Nanobody recognition of a MerR family regulator from Adhaeribacter

The target is a MerR family transcriptional regulator from Adhaeribacter, or possibly one domain of it. The binder is a 122-residue nanobody (VHH).

Target sequence: MNYIAIEEFCTYHGVQVELIREFADFGLVRLQQQEQQVYLPAEEIEKAERMLRLHTELGINKEGLEIILNMRDQMLSINSELETIRYRLRQLEQEQDLRLFGTGNQVNDLESEV

Starting nanobody sequence: QVQLVESGGGLVQAGGSLRLSCAASGLQGSISYAGWFRQAPGKEREFVAAILNGVSARYADSVKGRFTISRDNSKNTQYLQMNSLKPEDTAVYYCAALGFDEDSEEGFDVYWGQGTQVTVSS

Computed backbone of the complex, before any changes:
């Protein structure tokens, strides 16, 4: 598994380790402790960097980060569901077209629309 | 074609008041974050105030009790009421907003206005 020590991560980004610990204590990011070292899992790196940018650039505290990240996750999930529904609607429309026109090809072909 | 347009800046005497407005157009979805920043000549841009739905408004210590941030979601407009103005409040004021962008890695983009000048004379 790929991990980075939180001290190395924080040094790279120019922030205090206490900030990342505060985010983790609040439940925004997951850390893993092995022996006497604390690590940031590789799958958490992008989320941690996003939080640092929002915190540093827009002055958003941990409470605001929780709201924004939850809204982001909800919007992405809703959009994914919309794409699934749009795909299923296209399939149903194709099925209806085949049932209406697939047995009698004596009329001009109809243009399909996306 | 996202656009943030600030207005309400100008020249005012110390102790006076101004109300800044920032109207957003072209944003997809609701603006959940509203922020104000300022930059005086020769200085770095500094945080002034921010509000996010469901969280109390935040203010820089230098403006607490004098400035009030608010938002009208029906108009996609954010406001900064500035009272008891001091010469050290002189700066270009910028608004900031977040817009949803499903194609962005972050899921949001940050947008900035062009800035509006506030000058407080003694």
């Amino acid at each position: 598994m790929n991990y980075i020590a939180i001290e190395e991560f924080c040094t790279y980004h120019g922030v205090q380790v206490e900030l990342i610990r505060e985010f983790a204590d609040f439940g925004l990011v997951r850390l893993q402790q092995q022996e006497q070292q604390v690590y940031l899992p590789a799958e958490e790196i992008e989320k941690a960097e996003r939080m640092l940018r929002l915190h540093t650039e827009l002055g958003i505290n941990k409470e605001g980060l929780e709201i924004i990240l939850n809204m982001r996750d909800q919007m992405l999930s809703i959009n994914s569901e919309l794409e699934t529904i749009r795909y299923r609607l296209r399939q149903l429309e194709q099925e209806q077209d085949l049932r209406l026109f697939g047995t009698g090809n004596q009329v001009n072909d109809l243009e399909s629309e996306v | 074609q996202v656009q943030l347009v600030e207005s309400g800046g100008g020249l005012v005497q110390a102790g006076g008041s101004l109300r800044l407005s920032c109207a957003a157009s072209g944003l997809q979805g609701s603006i959940s974050y509203a922020g104000w920043f300022r930059q005086a000549p020769g200085k770095e841009r500094e945080f002034v105030a921010a509000i996010l739905n469901g969280v109390s408004a935040r203010y820089a210590d230098s403006v607490k009790g004098r400035f009030t941030i608010s938002r009208d979601n029906s108009k996609n407009t954010q406001y900064l009421q500035m009272n008891s103005l001091k010469p050290e409040d002189t700066a270009v004021y910028y608004c900031a907003a977040l817009g949803f962008d499903e194609d962005s890695e972050e899921g949001f983009d940050v947008y900035w206005g062009q800035g509006t000048q506030v000058t407080v004379s003694s």

Residues are numbered sequentially along each chain, without an antibody numbering scheme. The target site is mostly helical. It offers the nonpolar side chains of L54, L58, I67, I68, M71, M75 and L76, along with I60 from a loop, and the charged or polar groups of R50, R53, E57, R72 and N79.

In the starting design, the nanobody's Y33, F37, L98, V110 and W112 gather around target L58. CDR2 lies against target I67, while CDR3 reaches target M75 through F100 and forms a salt bridge to target R53 through E106.

All structures and outcomes here come from computation, and no affinity has been measured. Each candidate is made from the best design so far and compared with it. Replacements are always in the nanobody.

(1) The F100W variant's predicted grip on the target is looser than before. In CDR3, F100 packs against target M75, but with tryptophan there is no reliable pose from which to read new contacts. The larger ring may be hard to accommodate. The starting design is kept.

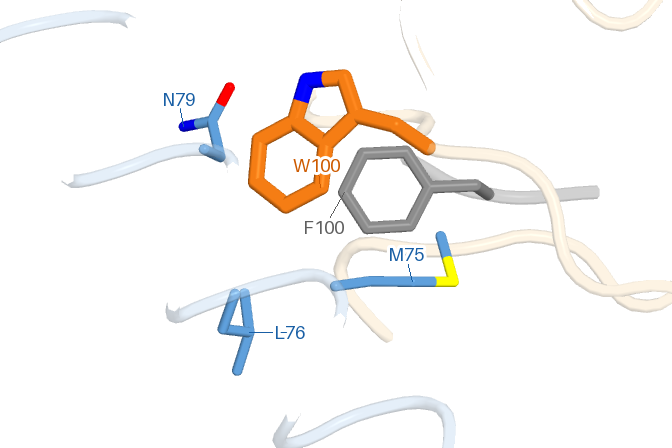
F100W near target M75, L76 and N79, with the old side chain gray, the new one orange and target residues blue. The close-ups each come from a single predicted structure, whose polar contacts are dashed; only those that persist from model to model count as bonds in the text.

(2) The L52G change is predicted to be neutral for binding. L52 in CDR2 rests on target G64, I67 and I68, whereas glycine makes no lasting contact. The pose shifts, bringing the nanobody's E44 against target N61 and taking its F108 off target I68. The leucine appears dispensable in this design, but its removal brings no advantage and is not adopted.

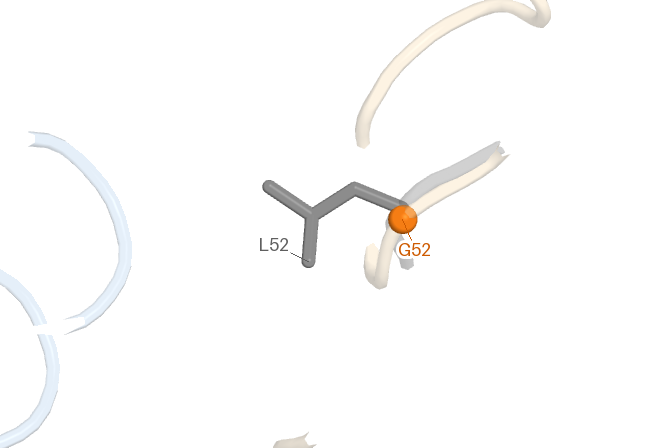
L52G, with the old binder laid onto the new pose and no target residue near enough to draw.

(3) According to the model, F100H/E102H/E106D likely diminishes binding. Before these CDR3 replacements, F100 covers target M75, E102 grazes target N79, and E106 engages target R50, R53 and R72. Afterward no dependable pose emerges. A more polar ring or a shorter acid could be responsible, but the effects cannot be separated. The starting design stays.

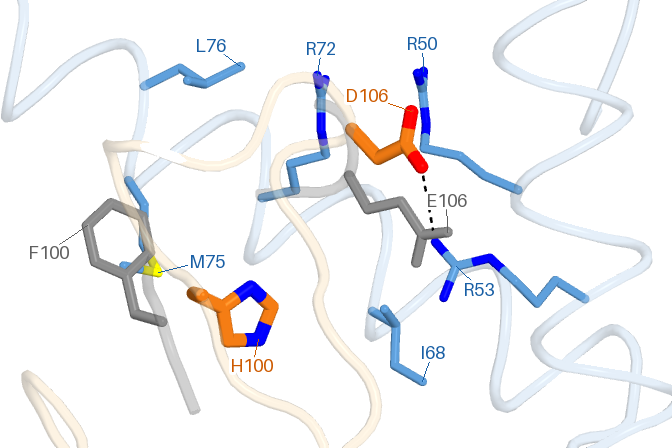
E106D and F100H, shown with target R50, R53, R72 and M75.

(4) S32G is classed as neutral for predicted affinity. S32 in CDR1 only brushes target M71, and glycine loses even that. In a shifted pose, the nanobody's F47 meets target L58, while E106 leaves target R50 and F108 leaves target I68 and R72. The serine seems to contribute little, and the replacement is set aside.

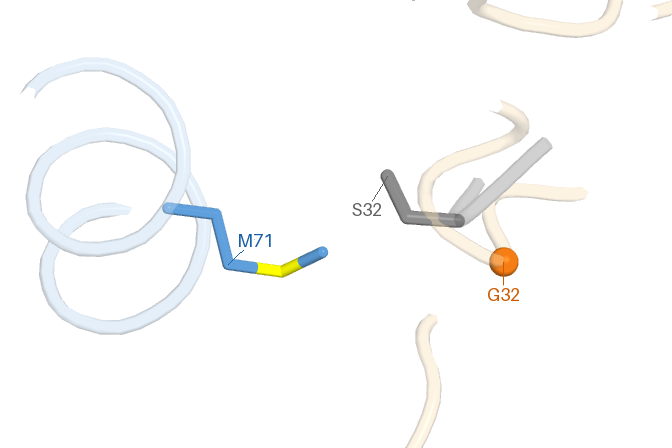
S32G beside target M71.

(5) In the L52I variant, the modelled interaction with the target is preserved. Isoleucine keeps the leucine's contacts with target G64, I67 and I68 and adds I60. Elsewhere, E106 loses its packing on target R50 and F108 on target I68. Position 52 evidently tolerates either branched shape, and leucine remains.

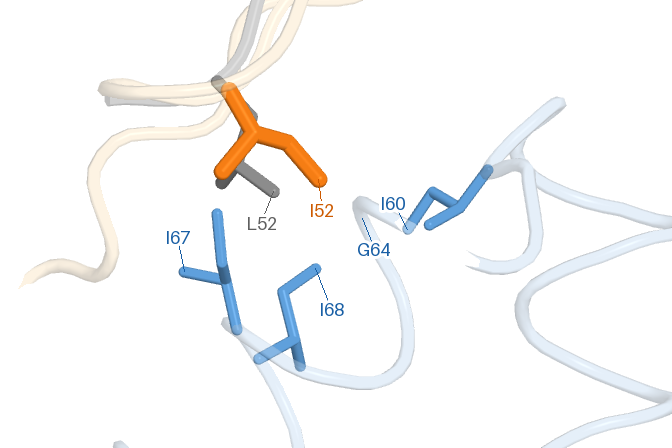
L52I among target I60, G64, I67 and I68.

(6) If we introduce E102V, we can expect tighter binding. The CDR3 glutamate scarcely reaches target N79, whereas valine packs against it. The pose shifts so that I31 meets target I68 and F100 spreads onto target M71 and R72, although E106 gives up packing on target R50 and F108 on target I68. Removing a charge with no evident partner may let the loop settle against the helix. This candidate becomes the best design so far.

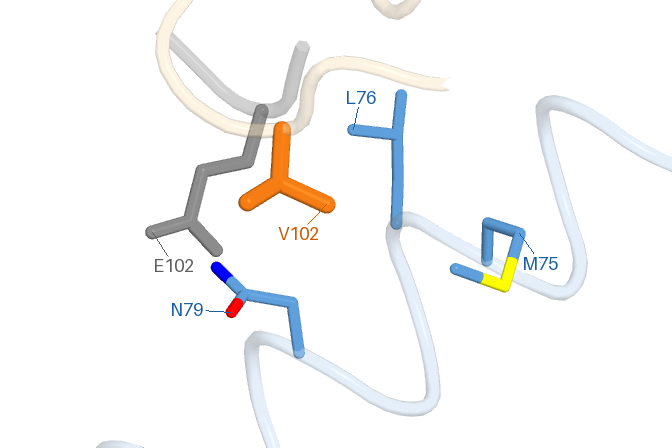
E102V next to target M75, L76 and N79.

(7) The A50I variant's computed grip is about as tight as before. A50 in CDR2 lightly touches target L58 and G59. Isoleucine packs on target I60, but the nanobody's F47 loses contact with target G59. One nonpolar contact may simply offset the other, and alanine is retained.

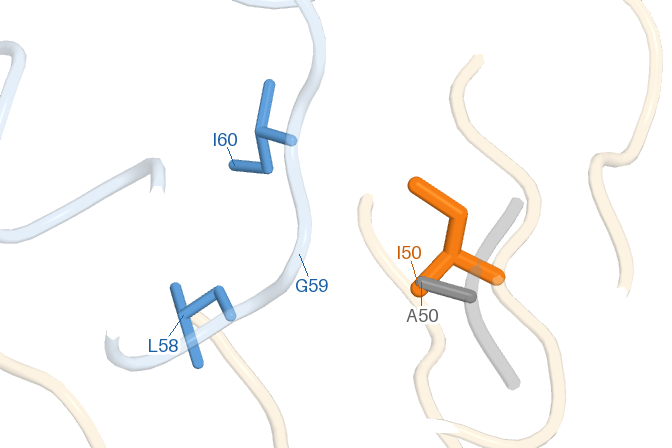
A50I near target L58, G59 and I60.

(8) The R58N change is predicted to help binding. At this CDR2 position, arginine and asparagine both donate a hydrogen bond to the backbone of target G59, so the contacts do not explain the gain. A short, neutral side chain may make the same bond with less loss of freedom. R58N joins E102V in the best design so far.

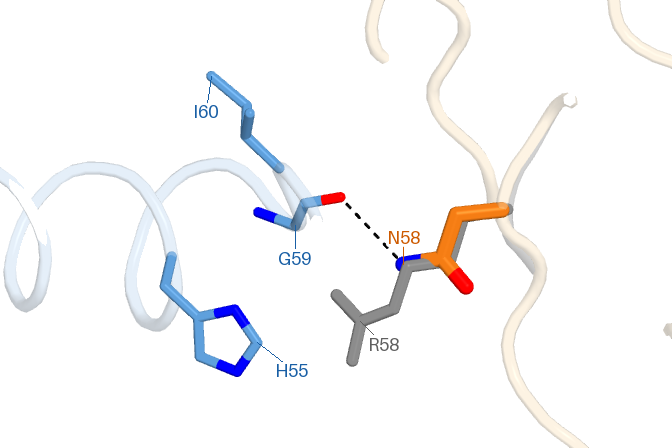
R58N with target H55, G59 and I60.

(9) From what the model says, S30I/F100N/F108W likely weakens binding. I30 in CDR1 grazes target M75, where serine had no steady partner. N100 hydrogen-bonds to target R72 and still meets M75, but loses the phenylalanine's contact with M71. In CDR3, W108 trades target L54 for I68 and L69 and adds a backbone hydrogen bond with target R50. The pose shifts, and F47 and V55 lose target contacts. The new hydrogen bonds may not repay the lost packing, though no single replacement can be blamed. None is kept.

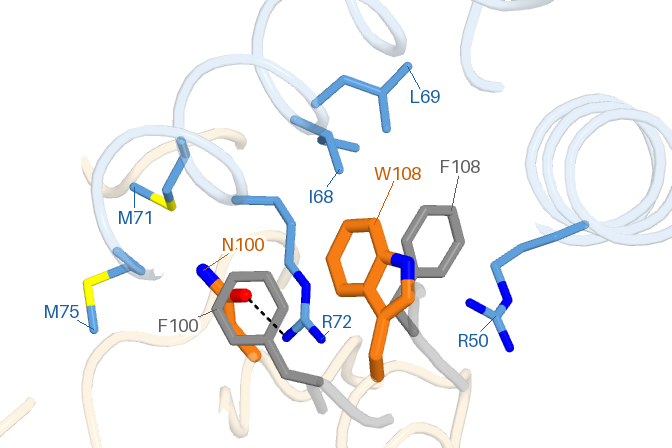
F108W and F100N with target R50, I68, L69, M71, R72 and M75, the old binder laid onto the new pose.

(10) S30G falls in the neutral class for predicted affinity. The serine has no persistent contact, and glycine only skims target M71. This CDR1 position appears peripheral to the interface, and the best design so far is unchanged.

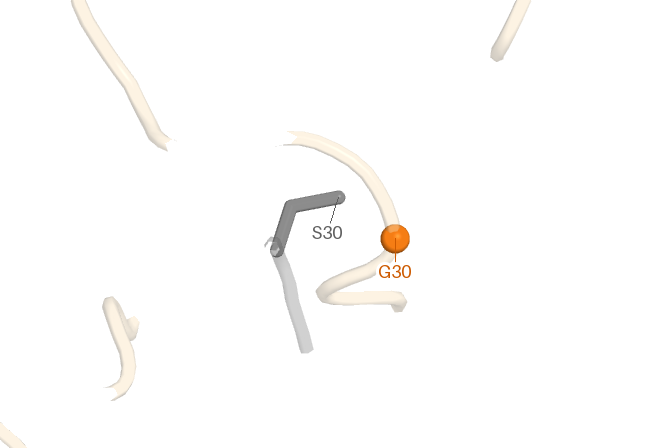
S30G, with no target residue close enough to be shown.

(11) In the S32I/Y33W/F100L variant, the predicted interaction is strengthened. I32 packs on target M71, where serine made no steady contact. W33, also in CDR1, gives up the tyrosine's hydrogen bond to the target L58 backbone, but keeps packing on L58 and I60 and extends to I68. L100 retains the contacts with target M71, R72 and M75. Elsewhere, L98 gains target L54 and W112 hydrogen-bonds to target E57, while F37 and F47 lose some packing. Fuller coverage of the nonpolar surface is a plausible cause, but the credit belongs to the set. All three are carried forward.

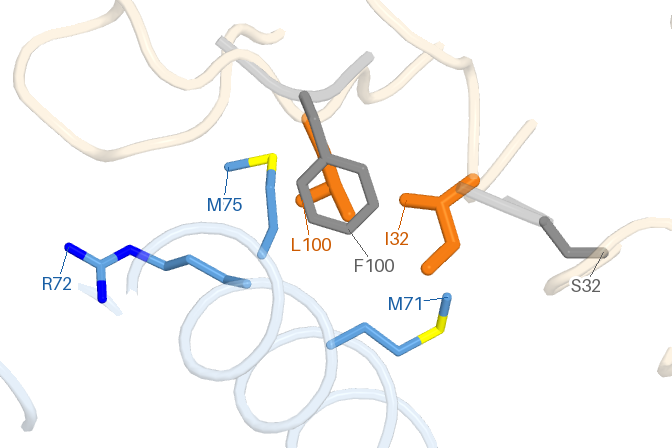
F100L and S32I against target M71, R72 and M75.

(12) With I32K/L98I/V110L, we can expect much looser binding. K32 still lies on target M71, but brings a charge to a nonpolar contact. In CDR3, I98 keeps target L54 and L58 and loses I68. L110 extends from target L58 to E57, and the hydrogen bond from W112 to that glutamate disappears. Any of these could contribute, and the set is dropped.

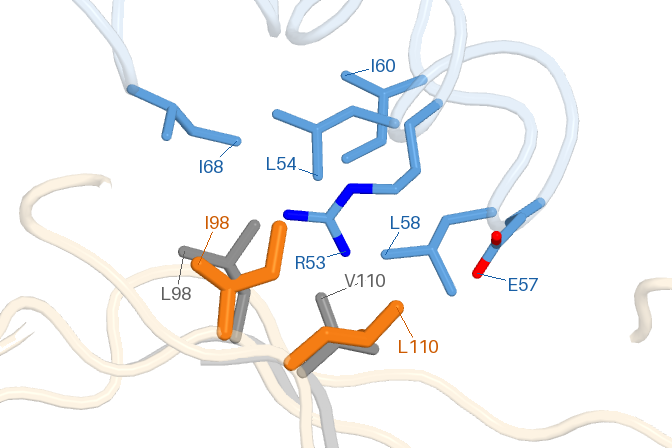
L98I and V110L with target L54, E57, L58, I60 and I68.

(13) The I32M/L98F/E106T variant's modelled grip is far looser than before. The nanobody takes a different pose, with M32 on target I78 instead of M71, and F98 on target I68 and M71, away from L54 and L58. T106 hydrogen-bonds to target R50 and keeps the backbone bond with R72, but cannot replace the glutamate's salt bridges to R50 and R53. Packing and charge pairing change together, so the cause is unresolved. Candidate 11 remains the best design so far.

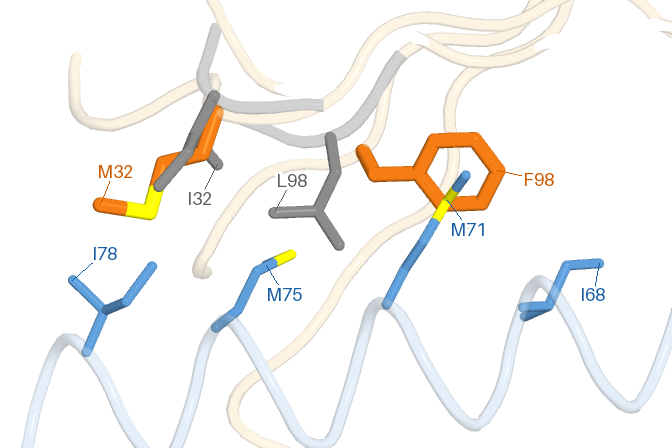
L98F and I32M with target I68, M71, M75 and I78, the old binder laid onto the new pose.

(14) The F108L change is computed to be neutral for binding. Leucine keeps the contacts with target R50 and R72 and exchanges L54 for I68, while the nanobody's L98 loses its packing on target L58. An aromatic ring seems unnecessary for lying along these arginines, but with no gain, F108 stays.

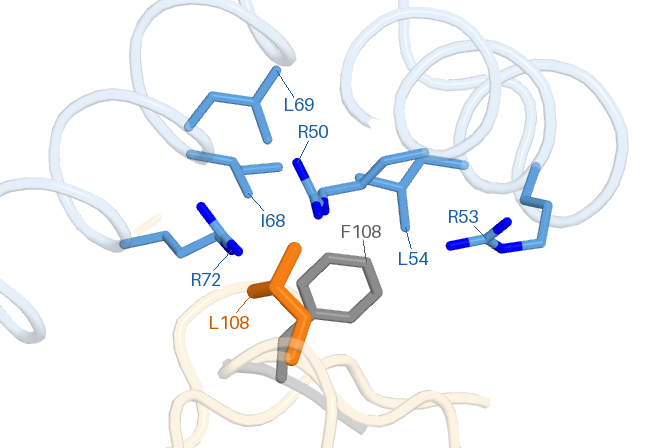
F108L amid target R50, L54, I68 and R72.

(15) The model suggests that V102N likely has no effect on binding. Asparagine packs on target M75 and N79 just as valine does. Since a polar amide serves equally well, the earlier benefit of E102V probably owes more to shedding charge or length than to hydrophobicity. Valine is retained.

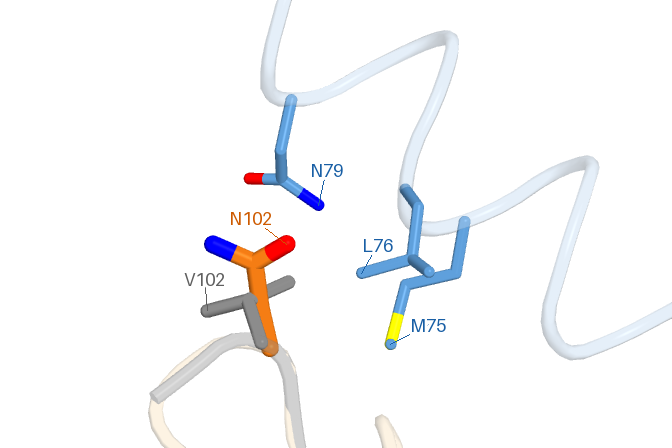
V102N alongside target M75, L76 and N79.

(16) Q28T/W33Y/V102L is classed as strongly reducing predicted affinity. Position 28 in CDR1 has no stable contact in either form. Y33 recovers the hydrogen bond to the target L58 backbone but loses I68. L102 keeps target M75 and N79, while neighboring L100 comes off target M71. The pattern suggests that packing matters more here than the restored bond, although W33Y is not tested alone. The set is not adopted.

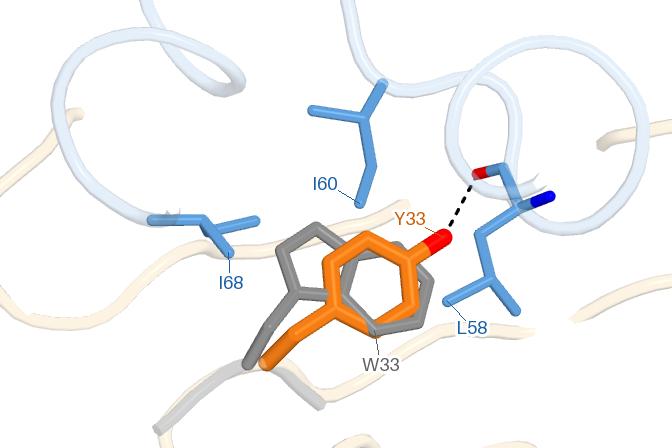
W33Y facing target L58, I60 and I68.

(17) In the L52N/L100F/D101L variant, the computed interaction is greatly weakened. N52 keeps target I67 but loses I68. F100 touches target M71, R72 and M75, as leucine does, and L101 in CDR3 loses the aspartate's glancing contact with M75. E105 gains a backbone hydrogen bond with target R72, while W112 loses its bond to target E57. A polar group beside the target's isoleucines or an altered CDR3 shape may be costly, but neither is isolated. The best design so far stands.

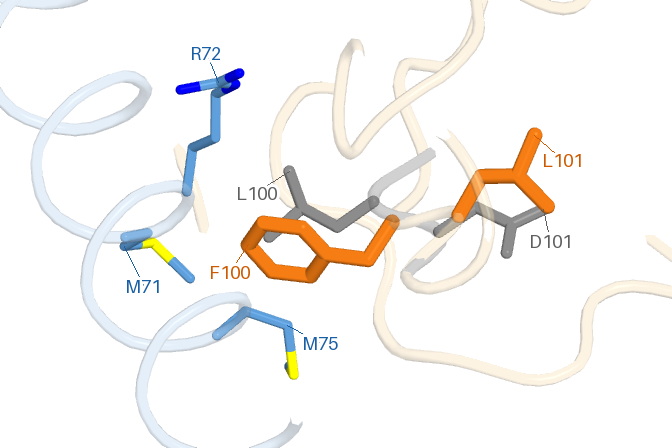
L100F and D101L near target M71, R72 and M75.

(18) If we introduce L98F, the prediction is much looser binding. Phenylalanine contacts the same target residues as leucine, L54, L58 and I68, so the contacts alone do not account for the loss. A broad, rigid ring may fit poorly among these branched side chains. This replacement could also be enough to explain candidate 13. Leucine is kept.

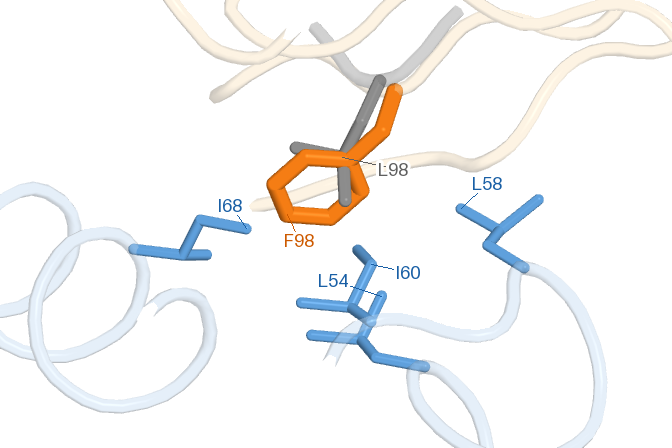
L98F among target L54, L58, I60 and I68.

(19) The G107L variant's predicted grip is far looser than before. G107 in CDR3 lies lightly against target R72 and M75, whereas leucine packs on target L76. V55 gains target I67, but L98 loses target L58, L100 loses target R72, and the salt bridge from E106 to target R50 breaks. Glycine probably permits a backbone shape or close approach on which its neighbors depend, and it is retained.

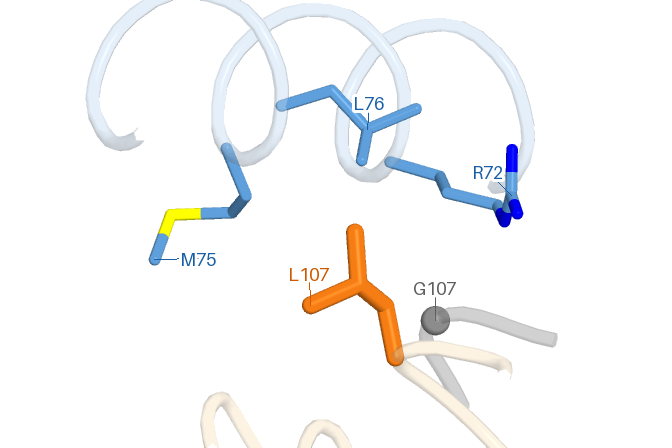
G107L beside target R72, M75 and L76.

The best design overall is candidate 11, which carries S32I/Y33W/R58N/F100L/E102V. Its predicted binding is far better than that of the starting design, and its modelled interface is moderately confident.

Final nanobody sequence: QVQLVESGGGLVQAGGSLRLSCAASGLQGSIIWAGWFRQAPGKEREFVAAILNGVSANYADSVKGRFTISRDNSKNTQYLQMNSLKPEDTAVYYCAALGLDVDSEEGFDVYWGQGTQVTVSS

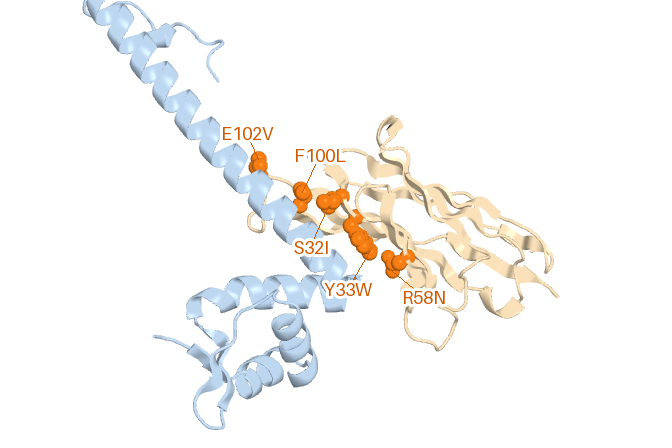
The final complex, with the target pale blue, the nanobody pale orange and the side chains that differ from the start as orange spheres.

Against this target, the predictions favor closely fitted nonpolar coverage with polar contacts around it. The nanobody's W33 and L98 cover target L58 and I68, supported at L58 by F37, V110 and W112, while I32 and L100 cover target M71 and M75. Leucine at 98 is clearly preferred to phenylalanine. The support for I32, W33 and L100 is as a group. Among the polar contacts, the acidic E106 pairs with target R50 and R53, and W112 hydrogen-bonds to target E57, although neither is tested alone.

The predictions also favor a compact, uncharged residue at nanobody position 102, either valine or asparagine, along with asparagine over arginine at 58 and glycine at 107. Positions 30, 50, 52 and 108 tolerate the single replacements tried. The things to avoid are extra bulk at 98, 100 and 107 and glutamate at 102. With less certainty, because the evidence comes from combined replacements, the same goes for polar side chains at 100, a charge at 32, and shortening or neutralizing E106.